# Fitting a nanobody to ribosomal protein bS6

The target was bS6, a protein of the small ribosomal subunit, from the Microgenomates group; the sequence may represent one domain of it.

Target sequence: MINTFPFVMIITMRSYELTLILNAGLDKSSQEKVLTKIKKIIDDSGGKMGKVEEWGKRQLSYPIKKQKEGVYLLLTLELEGKEAKKIEEKLKLEESVLRHLLIRKE

Starting nanobody (VHH): EVQLVESGGGQVETGGSLRLSCQASGSIRSIPLLAWFRQRPGKEREFVATIFGSDGFKTYGSSVKGRFTISRDNAKSTVYLQMNSLKPEDTAVYYCYALTRLGRSWGQGTQVTVSS

Predicted complex (target, then binder):
Amino acid sequence: MINTFPFVMIITMRSYELTLILNAGLDKSSQEKVLTKIKKIIDDSGGKMGKVEEWGKRQLSYPIKKQKEGVYLLLTLELEGKEAKKIEEKLKLEESVLRHLLIRKE
Amino acid sequence: EVQLVESGGGQVETGGSLRLSCQASGSIRSIPLLAWFRQRPGKEREFVATIFGSDGFKTYGSSVKGRFTISRDNAKSTVYLQMNSLKPEDTAVYYCYALTRLGRSWGQGTQVTVSS
Repeated sequence: MINTFPFVMIITMRSYELTLILNAGLDKSSQEKVLTKIKKIIDDSGGKMGKVEEWGKRQLSYPIKKQKEGVYLLLTLELEGKEAKKIEEKLKLEESVLRHLLIRKE
Repeated sequence: EVQLVESGGGQVETGGSLRLSCQASGSIRSIPLLAWFRQRPGKEREFVATIFGSDGFKTYGSSVKGRFTISRDNAKSTVYLQMNSLKPEDTAVYYCYALTRLGRSWGQGTQVTVSS
């Protein structure tokens, strides 16, 4: 590949929105522990976890992992695009995460 | 950026019903998350309901559970909020919201006033 200079000069960090629904039984302390674990997952991927918005407890239209309620969090992330799928797979392994939605912002 | 325009607000008596509509400027079929928020007088904007695009999974605020229903009509590019058993506490400006690959989009809001 002869024309690699332009692509080598571009390190593409992308902005993402991550919606999390966490186990409804988490108190504030436990929620912070889960966020710390998620931050570590993001940091280990070379990304950055940004603002966290708490949208509070919600009733689910159907149970997930036997939970009828969940706690809604919105996070901003900066990630290399190739890491997004890996992060989603790690989030699926987290018992406290009932559901996630990771969206790349343009 | 998707454009969102709410309609259907107005004044209604306690116990009444309203249906809010949110018209999107383009297809909503691929929008991952659509929602309604509201801002009560003197309060911060708060979550009301969501609907996920992938499987139609829905969530509701605890204060509206059993009374409000979010839905979508992809053919009309429209999101609805059916509001039943309205209470004075539901008085607010209601905002349509979309989380898309182009970013977050908000509508301008529609006023709902529930009289005693």

The site lay across the target's strands and neighboring loops. It combined nonpolar and aromatic side chains, including W55, L60, Y62, L74, L101 and I103, with the acids E17 and E53 and the bases R58 and R99.

All structures and binding outcomes were computed from models of the complex, not measured. Each trial made one or more swaps in the template, the best design up to that point. Numbering runs sequentially along each chain, without an antibody scheme.

## Trial 1: S54N+F57N

Both swaps lay in the binder's CDR2. S54 had grazed target R99, while F57 had rested against target L60, Y62, I64 and R99. Next to the template, the variant was predicted to bind worse. It could not be placed reliably on the target. Loss of the aromatic ring was a plausible cause, although the swaps were not separated here.

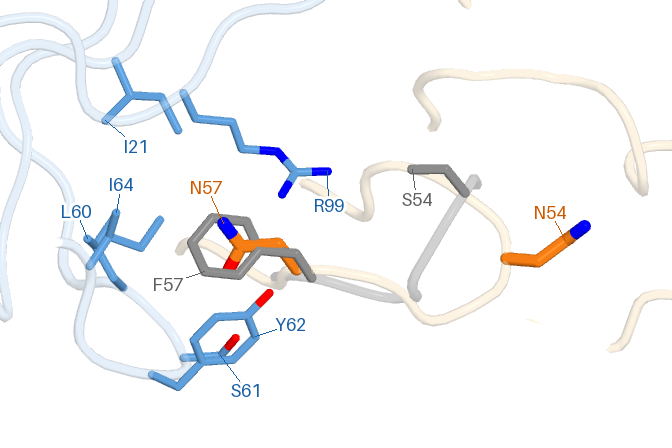
S54N+F57N laid onto the template's pose near target L60, Y62, I64 and R99, with old side chains gray, new ones orange and target residues blue. These views use one predicted model apiece and draw its polar contacts as dashes; the text goes by what most predictions agree on, which may be fewer bonds.

## Trial 2: R104Y

Binder R104, in CDR3, had formed salt bridges with target E17 and E53. With R104Y in place, the binder was predicted to underperform the template. No dependable pose emerged, possibly because neutral tyrosine could not balance the acids' charge.

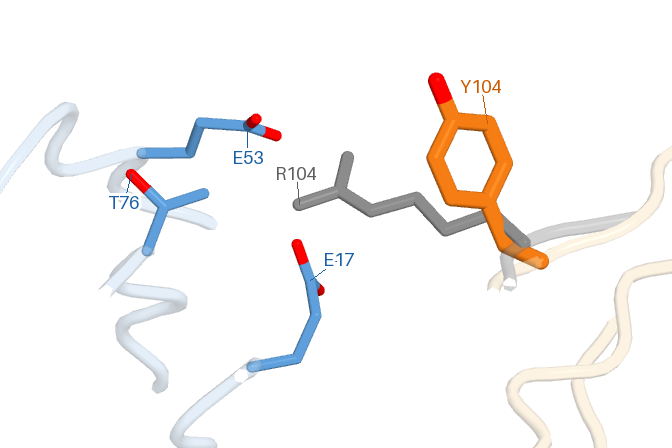
R104Y laid onto the template's pose beside target E17 and E53.

## Trial 3: F57N

This swap alone replaced the CDR2 ring that lay against target L60, Y62, I64 and R99. As a result, predicted affinity was lost, and the pose was uncertain. F57N thus did harm without S54N, probably because a small polar amide covered this largely nonpolar patch poorly.

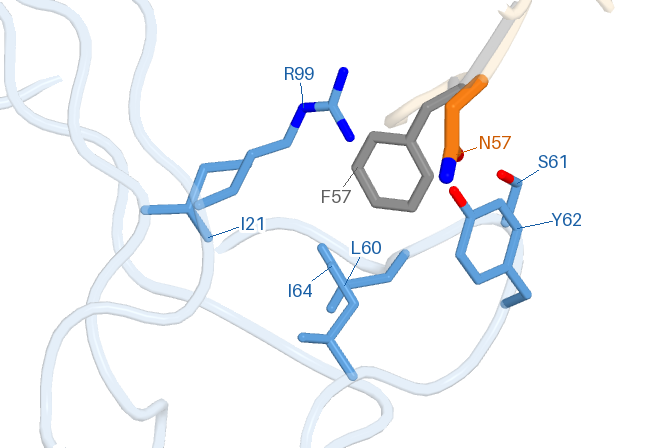
F57N laid onto the template's pose near target L60, Y62, I64 and R99.

## Trial 4: L99H+L102Y

In the binder's CDR3, L99 had touched target I103, and L102 had touched target E106. The pair was evaluated for its effect on modelled binding, and the call was strongly favorable. The variant became the template.

H99 kept the I103 contact, reached target L74 and E17, and hydrogen-bonded to E17. Y102 stayed against E106, now joined by binder R101, while binder R104 lost its close packing with E17 but kept its salt bridges. Histidine's flat, polar ring seemed suited to a boundary between acidic and nonpolar surface, but neither swap could be credited alone.

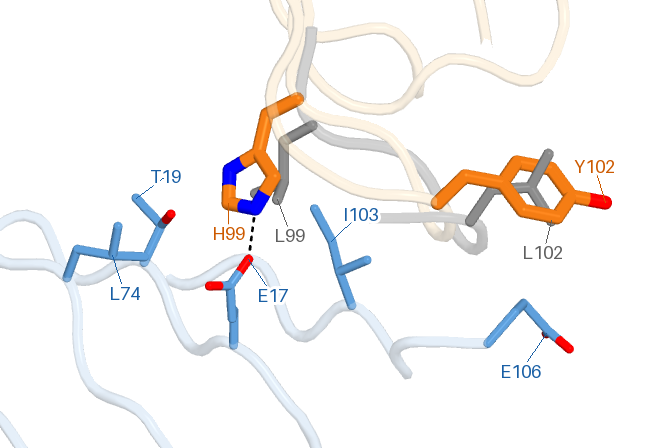
L99H+L102Y with target E17, L74, I103 and E106.

## Trial 5: P32F+H99R

P32, in the binder's CDR1, had contacted target L101 and I103, while H99 in CDR3 had engaged target E17, L74 and I103. Next to the template, the variant was predicted to bind far worse.

F32 retained only I103. The new arginine formed a salt bridge with E17 and hydrogen bonds to target T19 and Y72, but left L74 and I103. Binder L33 also lost target L101, and binder F52 lost target I21. The polar gains apparently did not repay the lost packing, though each swap's share remained unknown.

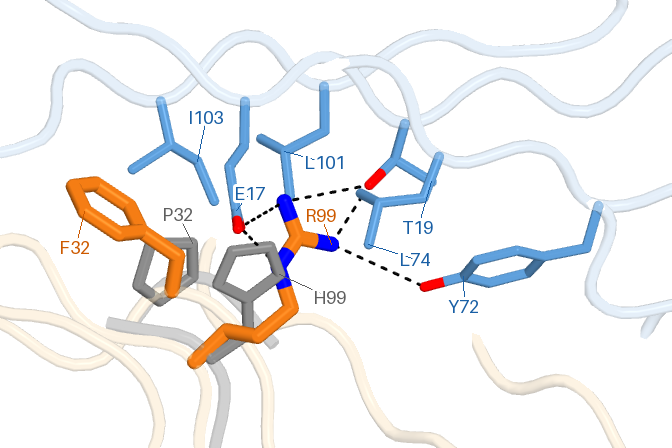
P32F+H99R with target E17, T19, Y72, L74, L101 and I103.

## Trial 6: R101S

Binder R101, in CDR3, had lain against target E106, their backbones joined by a hydrogen bond. With R101S in place, the binder was predicted to outperform the template, and the swap was kept. Serine preserved both interactions. This suggested that the long, charged side chain was dispensable, but the contacts did not explain the gain.

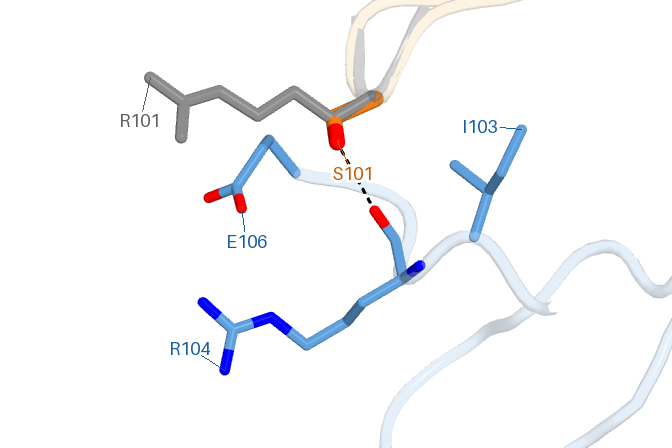
R101S with target I103, R104 and E106.

## Trial 7: D55A

Binder D55, in CDR2, had formed a salt bridge with target R99. As a result of D55A, predicted affinity fell sharply. Alanine made no lasting contact; binder F57 lost target R99, and binder H99 lost target L74. Binder F52 picked up target T19 and H100, apparently too little to compensate. The acid may have both paired with the arginine and held it beside F57.

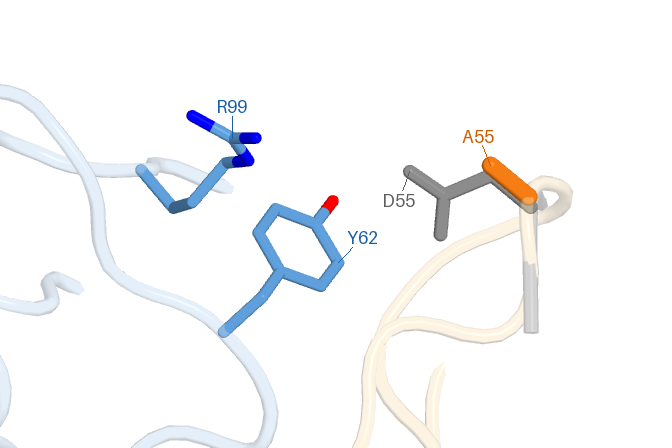
D55A with target Y62 and R99.

## Trial 8: D55G

The same CDR2 partner of target R99 was changed to glycine. The effect on computed binding was strongly unfavorable, and no reliable pose was found. Glycine could have loosened the loop, but the missing negative charge was the simpler explanation, since alanine lacked it too.

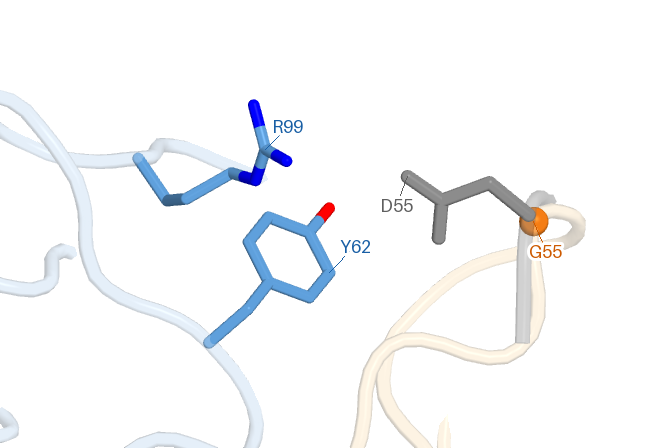
D55G with target Y62 and R99.

## Trial 9: F57D+R104Y

Binder F57 in CDR2 had covered the target patch around L60 and Y62. Binder R104 in CDR3 had paired with target E17 and E53 and now also touched L74. Next to the template, the variant was predicted to bind far worse, and its placement was unresolved. An acid probably suited the nonpolar patch poorly, but R104Y had already been harmful alone, so the cost of F57D was unclear.

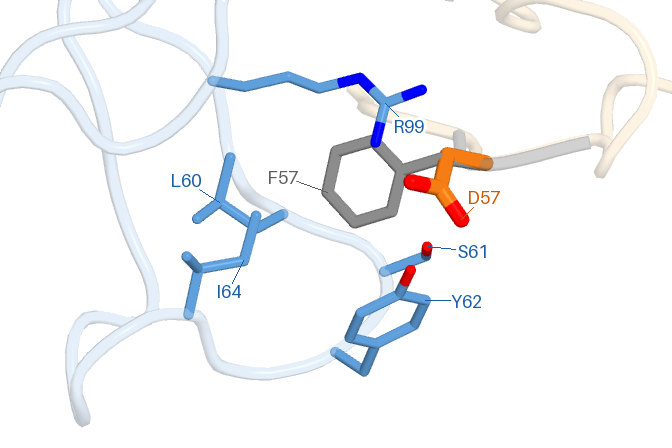
F57D laid onto the template's pose near target L60, Y62, I64 and R99.

## Trial 10: D55Y

A large aromatic residue replaced the CDR2 aspartate that had paired with target R99. With D55Y in place, the binder was predicted to underperform the template by a wide margin. Its pose was uncertain. Small and large neutral replacements had now fared alike, pointing to charge more than size.

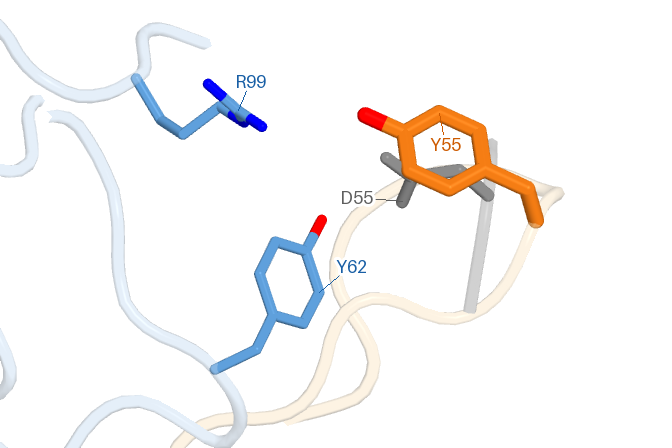
D55Y with target Y62 and R99.

## Trial 11: L33I

Binder L33, in CDR1, had touched target Y72 and L101. As a result of L33I, predicted affinity was gained, and the swap was carried forward. I33 kept L101 and exchanged Y72 for target T19, while binder P32 lost L101 and binder F52 lost target I21. Isoleucine, which branches nearer the backbone, may have fitted the strands better, although the contacts alone did not show why.

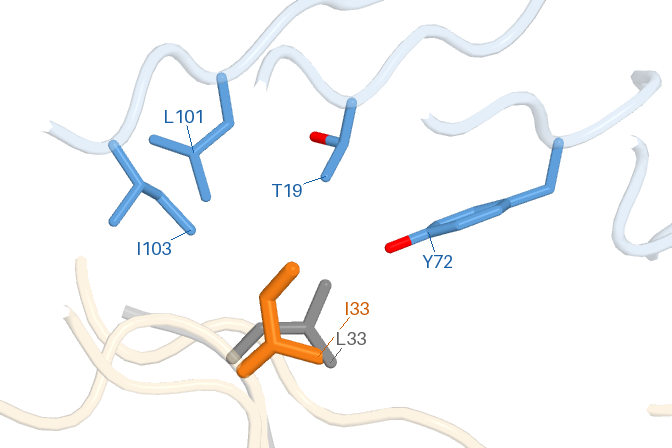
L33I with target T19, Y72, L101 and I103.

## Trial 12: F52Y

Binder F52, in CDR2, had rested against target R99 and L101. The effect of F52Y on modelled binding was favorable, and it entered the template. Y52 kept the same partners with no new hydrogen bond to the target. Its hydroxyl may have suited the polar surroundings of the arginine, but the contacts left the gain unexplained.

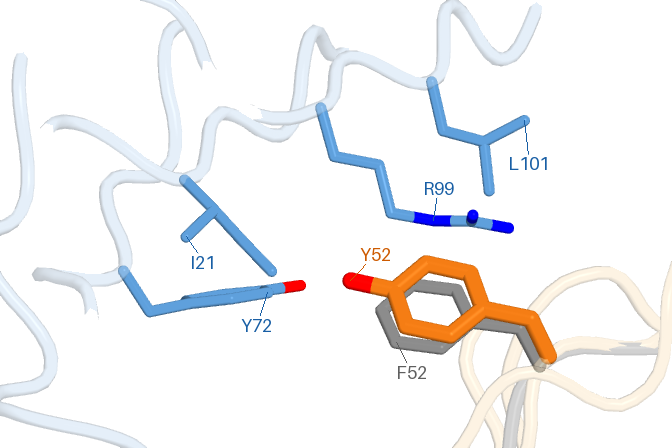
F52Y with target I21, Y72, R99 and L101.

## Trial 13: T59N

Binder T59, in CDR2, had lain against target R58. Next to the template, the T59N variant was predicted to bind far worse, and it could not be positioned with confidence. Its neighbors, binder K58 and Y60, had made backbone hydrogen bonds to target S61 and Q59. Threonine favors an extended backbone more than asparagine does and may have supported that pairing.

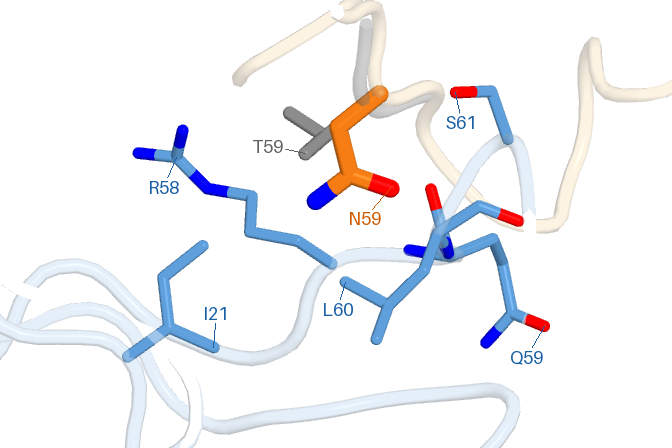
T59N laid onto the template's pose near target R58, Q59, L60 and S61.

## Trial 14: Y52L

The CDR2 ring of binder Y52 had contacted target R99 and L101. With Y52L in place, the binder was predicted to fall far short of the template. Leucine only brushed R99 and lost L101, while binder R104 lost target L74. Since phenylalanine and tyrosine had each reached both partners, a broad aromatic face seemed to matter more than nonpolar character alone.

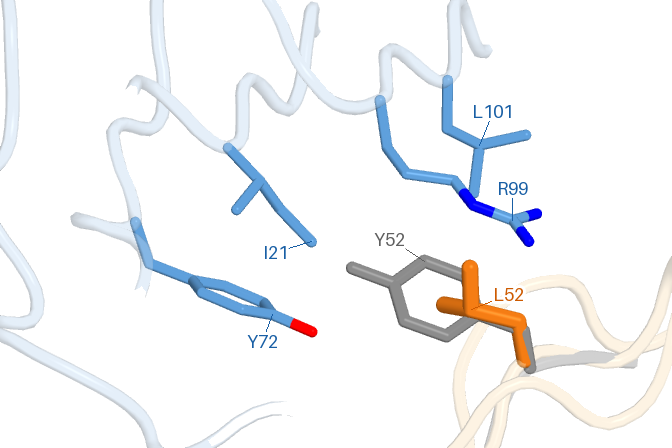
Y52L with target I21, Y72, R99 and L101.

## Trial 15: K58L

Binder K58, in CDR2, had hydrogen-bonded to target S61 through its backbone. As a result of K58L, predicted affinity was neither appreciably gained nor lost, and the template kept lysine. Leucine made the same bonds, probably because they did not involve the side chain at position 58.

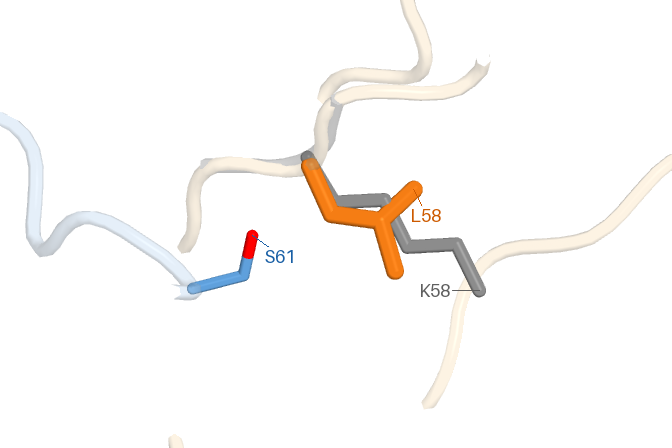
K58L with target S61.

## Trial 16: Y97T

Binder Y97, in CDR3, had lain against target W55. The call on Y97T was strongly unfavorable for predicted binding, and no trustworthy pose emerged. Threonine was probably too short to replace an aromatic ring against the tryptophan's broad face.

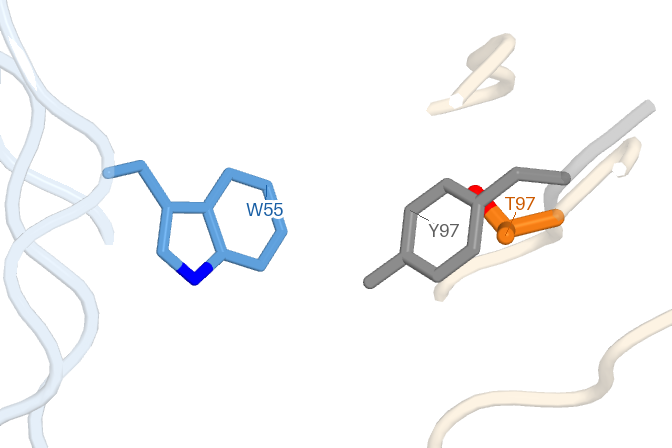
Y97T with target W55.

## Trial 17: R104K

Binder R104, in CDR3, had bridged target E17 and E53 and touched L74. Next to the template, the R104K variant was predicted to bind far worse. Lysine lost the salt bridges and only skimmed E17 and L74, although binder Y52 gained packing and hydrogen bonds with target T19. Positive charge alone seemed insufficient: arginine's longer reach and forked tip could engage both acids, which tyrosine could not be expected to do either.

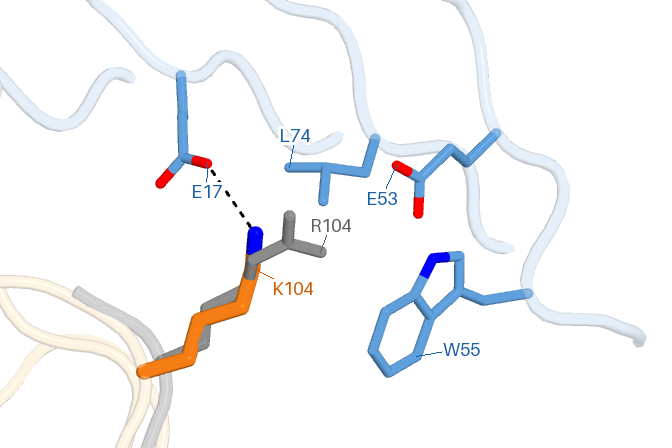
R104K with target E17, E53, W55 and L74.

## Trial 18: F57Y+R104Y

Binder F57 in CDR2 had contacted target L60, Y62, I64 and R99, and binder R104 in CDR3 had engaged target E17, E53 and L74. With both swaps in place, the binder was predicted to underperform the template greatly, and its pose was undetermined. Losing the arginine could have accounted for this, so tolerance for tyrosine at position 57 remained unknown.

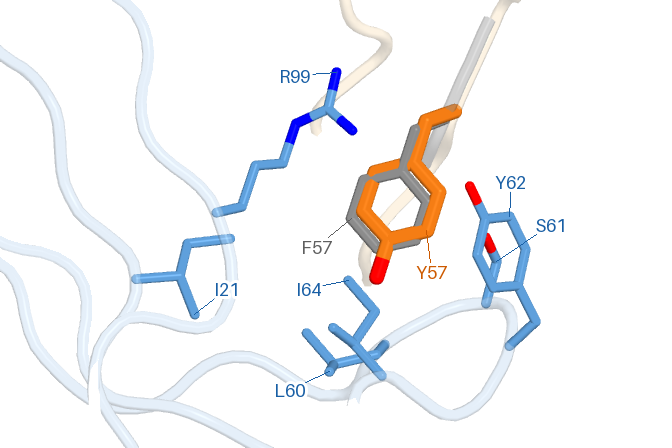
F57Y laid onto the template's pose near target L60, Y62, I64 and R99.

## The resulting design

The best design came from trial 12 and carried L33I+F52Y+L99H+R101S+L102Y. It was predicted to bind far better than the starting nanobody, with a confidently modelled interface.

Final sequence: EVQLVESGGGQVETGGSLRLSCQASGSIRSIPILAWFRQRPGKEREFVATIYGSDGFKTYGSSVKGRFTISRDNAKSTVYLQMNSLKPEDTAVYYCYAHTSYGRSWGQGTQVTVSS

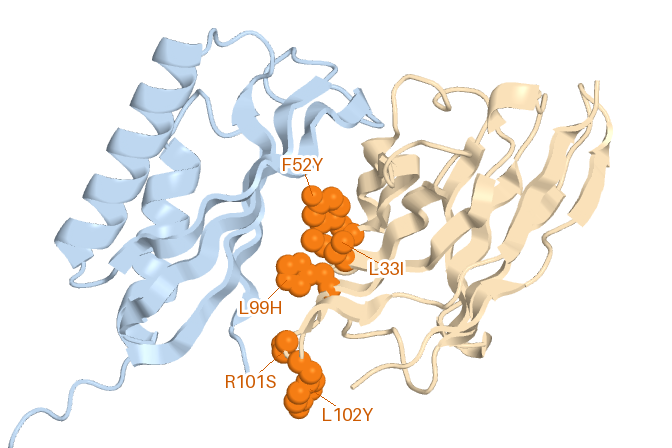
The whole final complex, with the target pale blue, the binder pale orange and side chains that differ from the start as orange spheres.

## What the target wants from a binder

The predictions favored specific charge partners: aspartate at binder position 55 for target R99, and arginine at 104 for target E17 and E53. They also favored aromatic rings in the binder, with Y52 against target R99 and L101, F57 on the patch around target L60 and Y62, and Y97 against target W55. Framework F37 and F47 touched target W55 and R58, respectively, but were never varied.

Elsewhere in the binder, the models preferred isoleucine at 33, threonine at 59, serine at 101, and H99 together with Y102. Position 58 bonded through its backbone and accepted lysine or leucine.

The predictions argued against neutral residues at 55, lysine or tyrosine at 104, and smaller nonaromatic residues at 52, 57 or 97. They also disfavored asparagine at 59 and the P32F+H99R combination, in which new polar bonds came at the expense of nonpolar packing.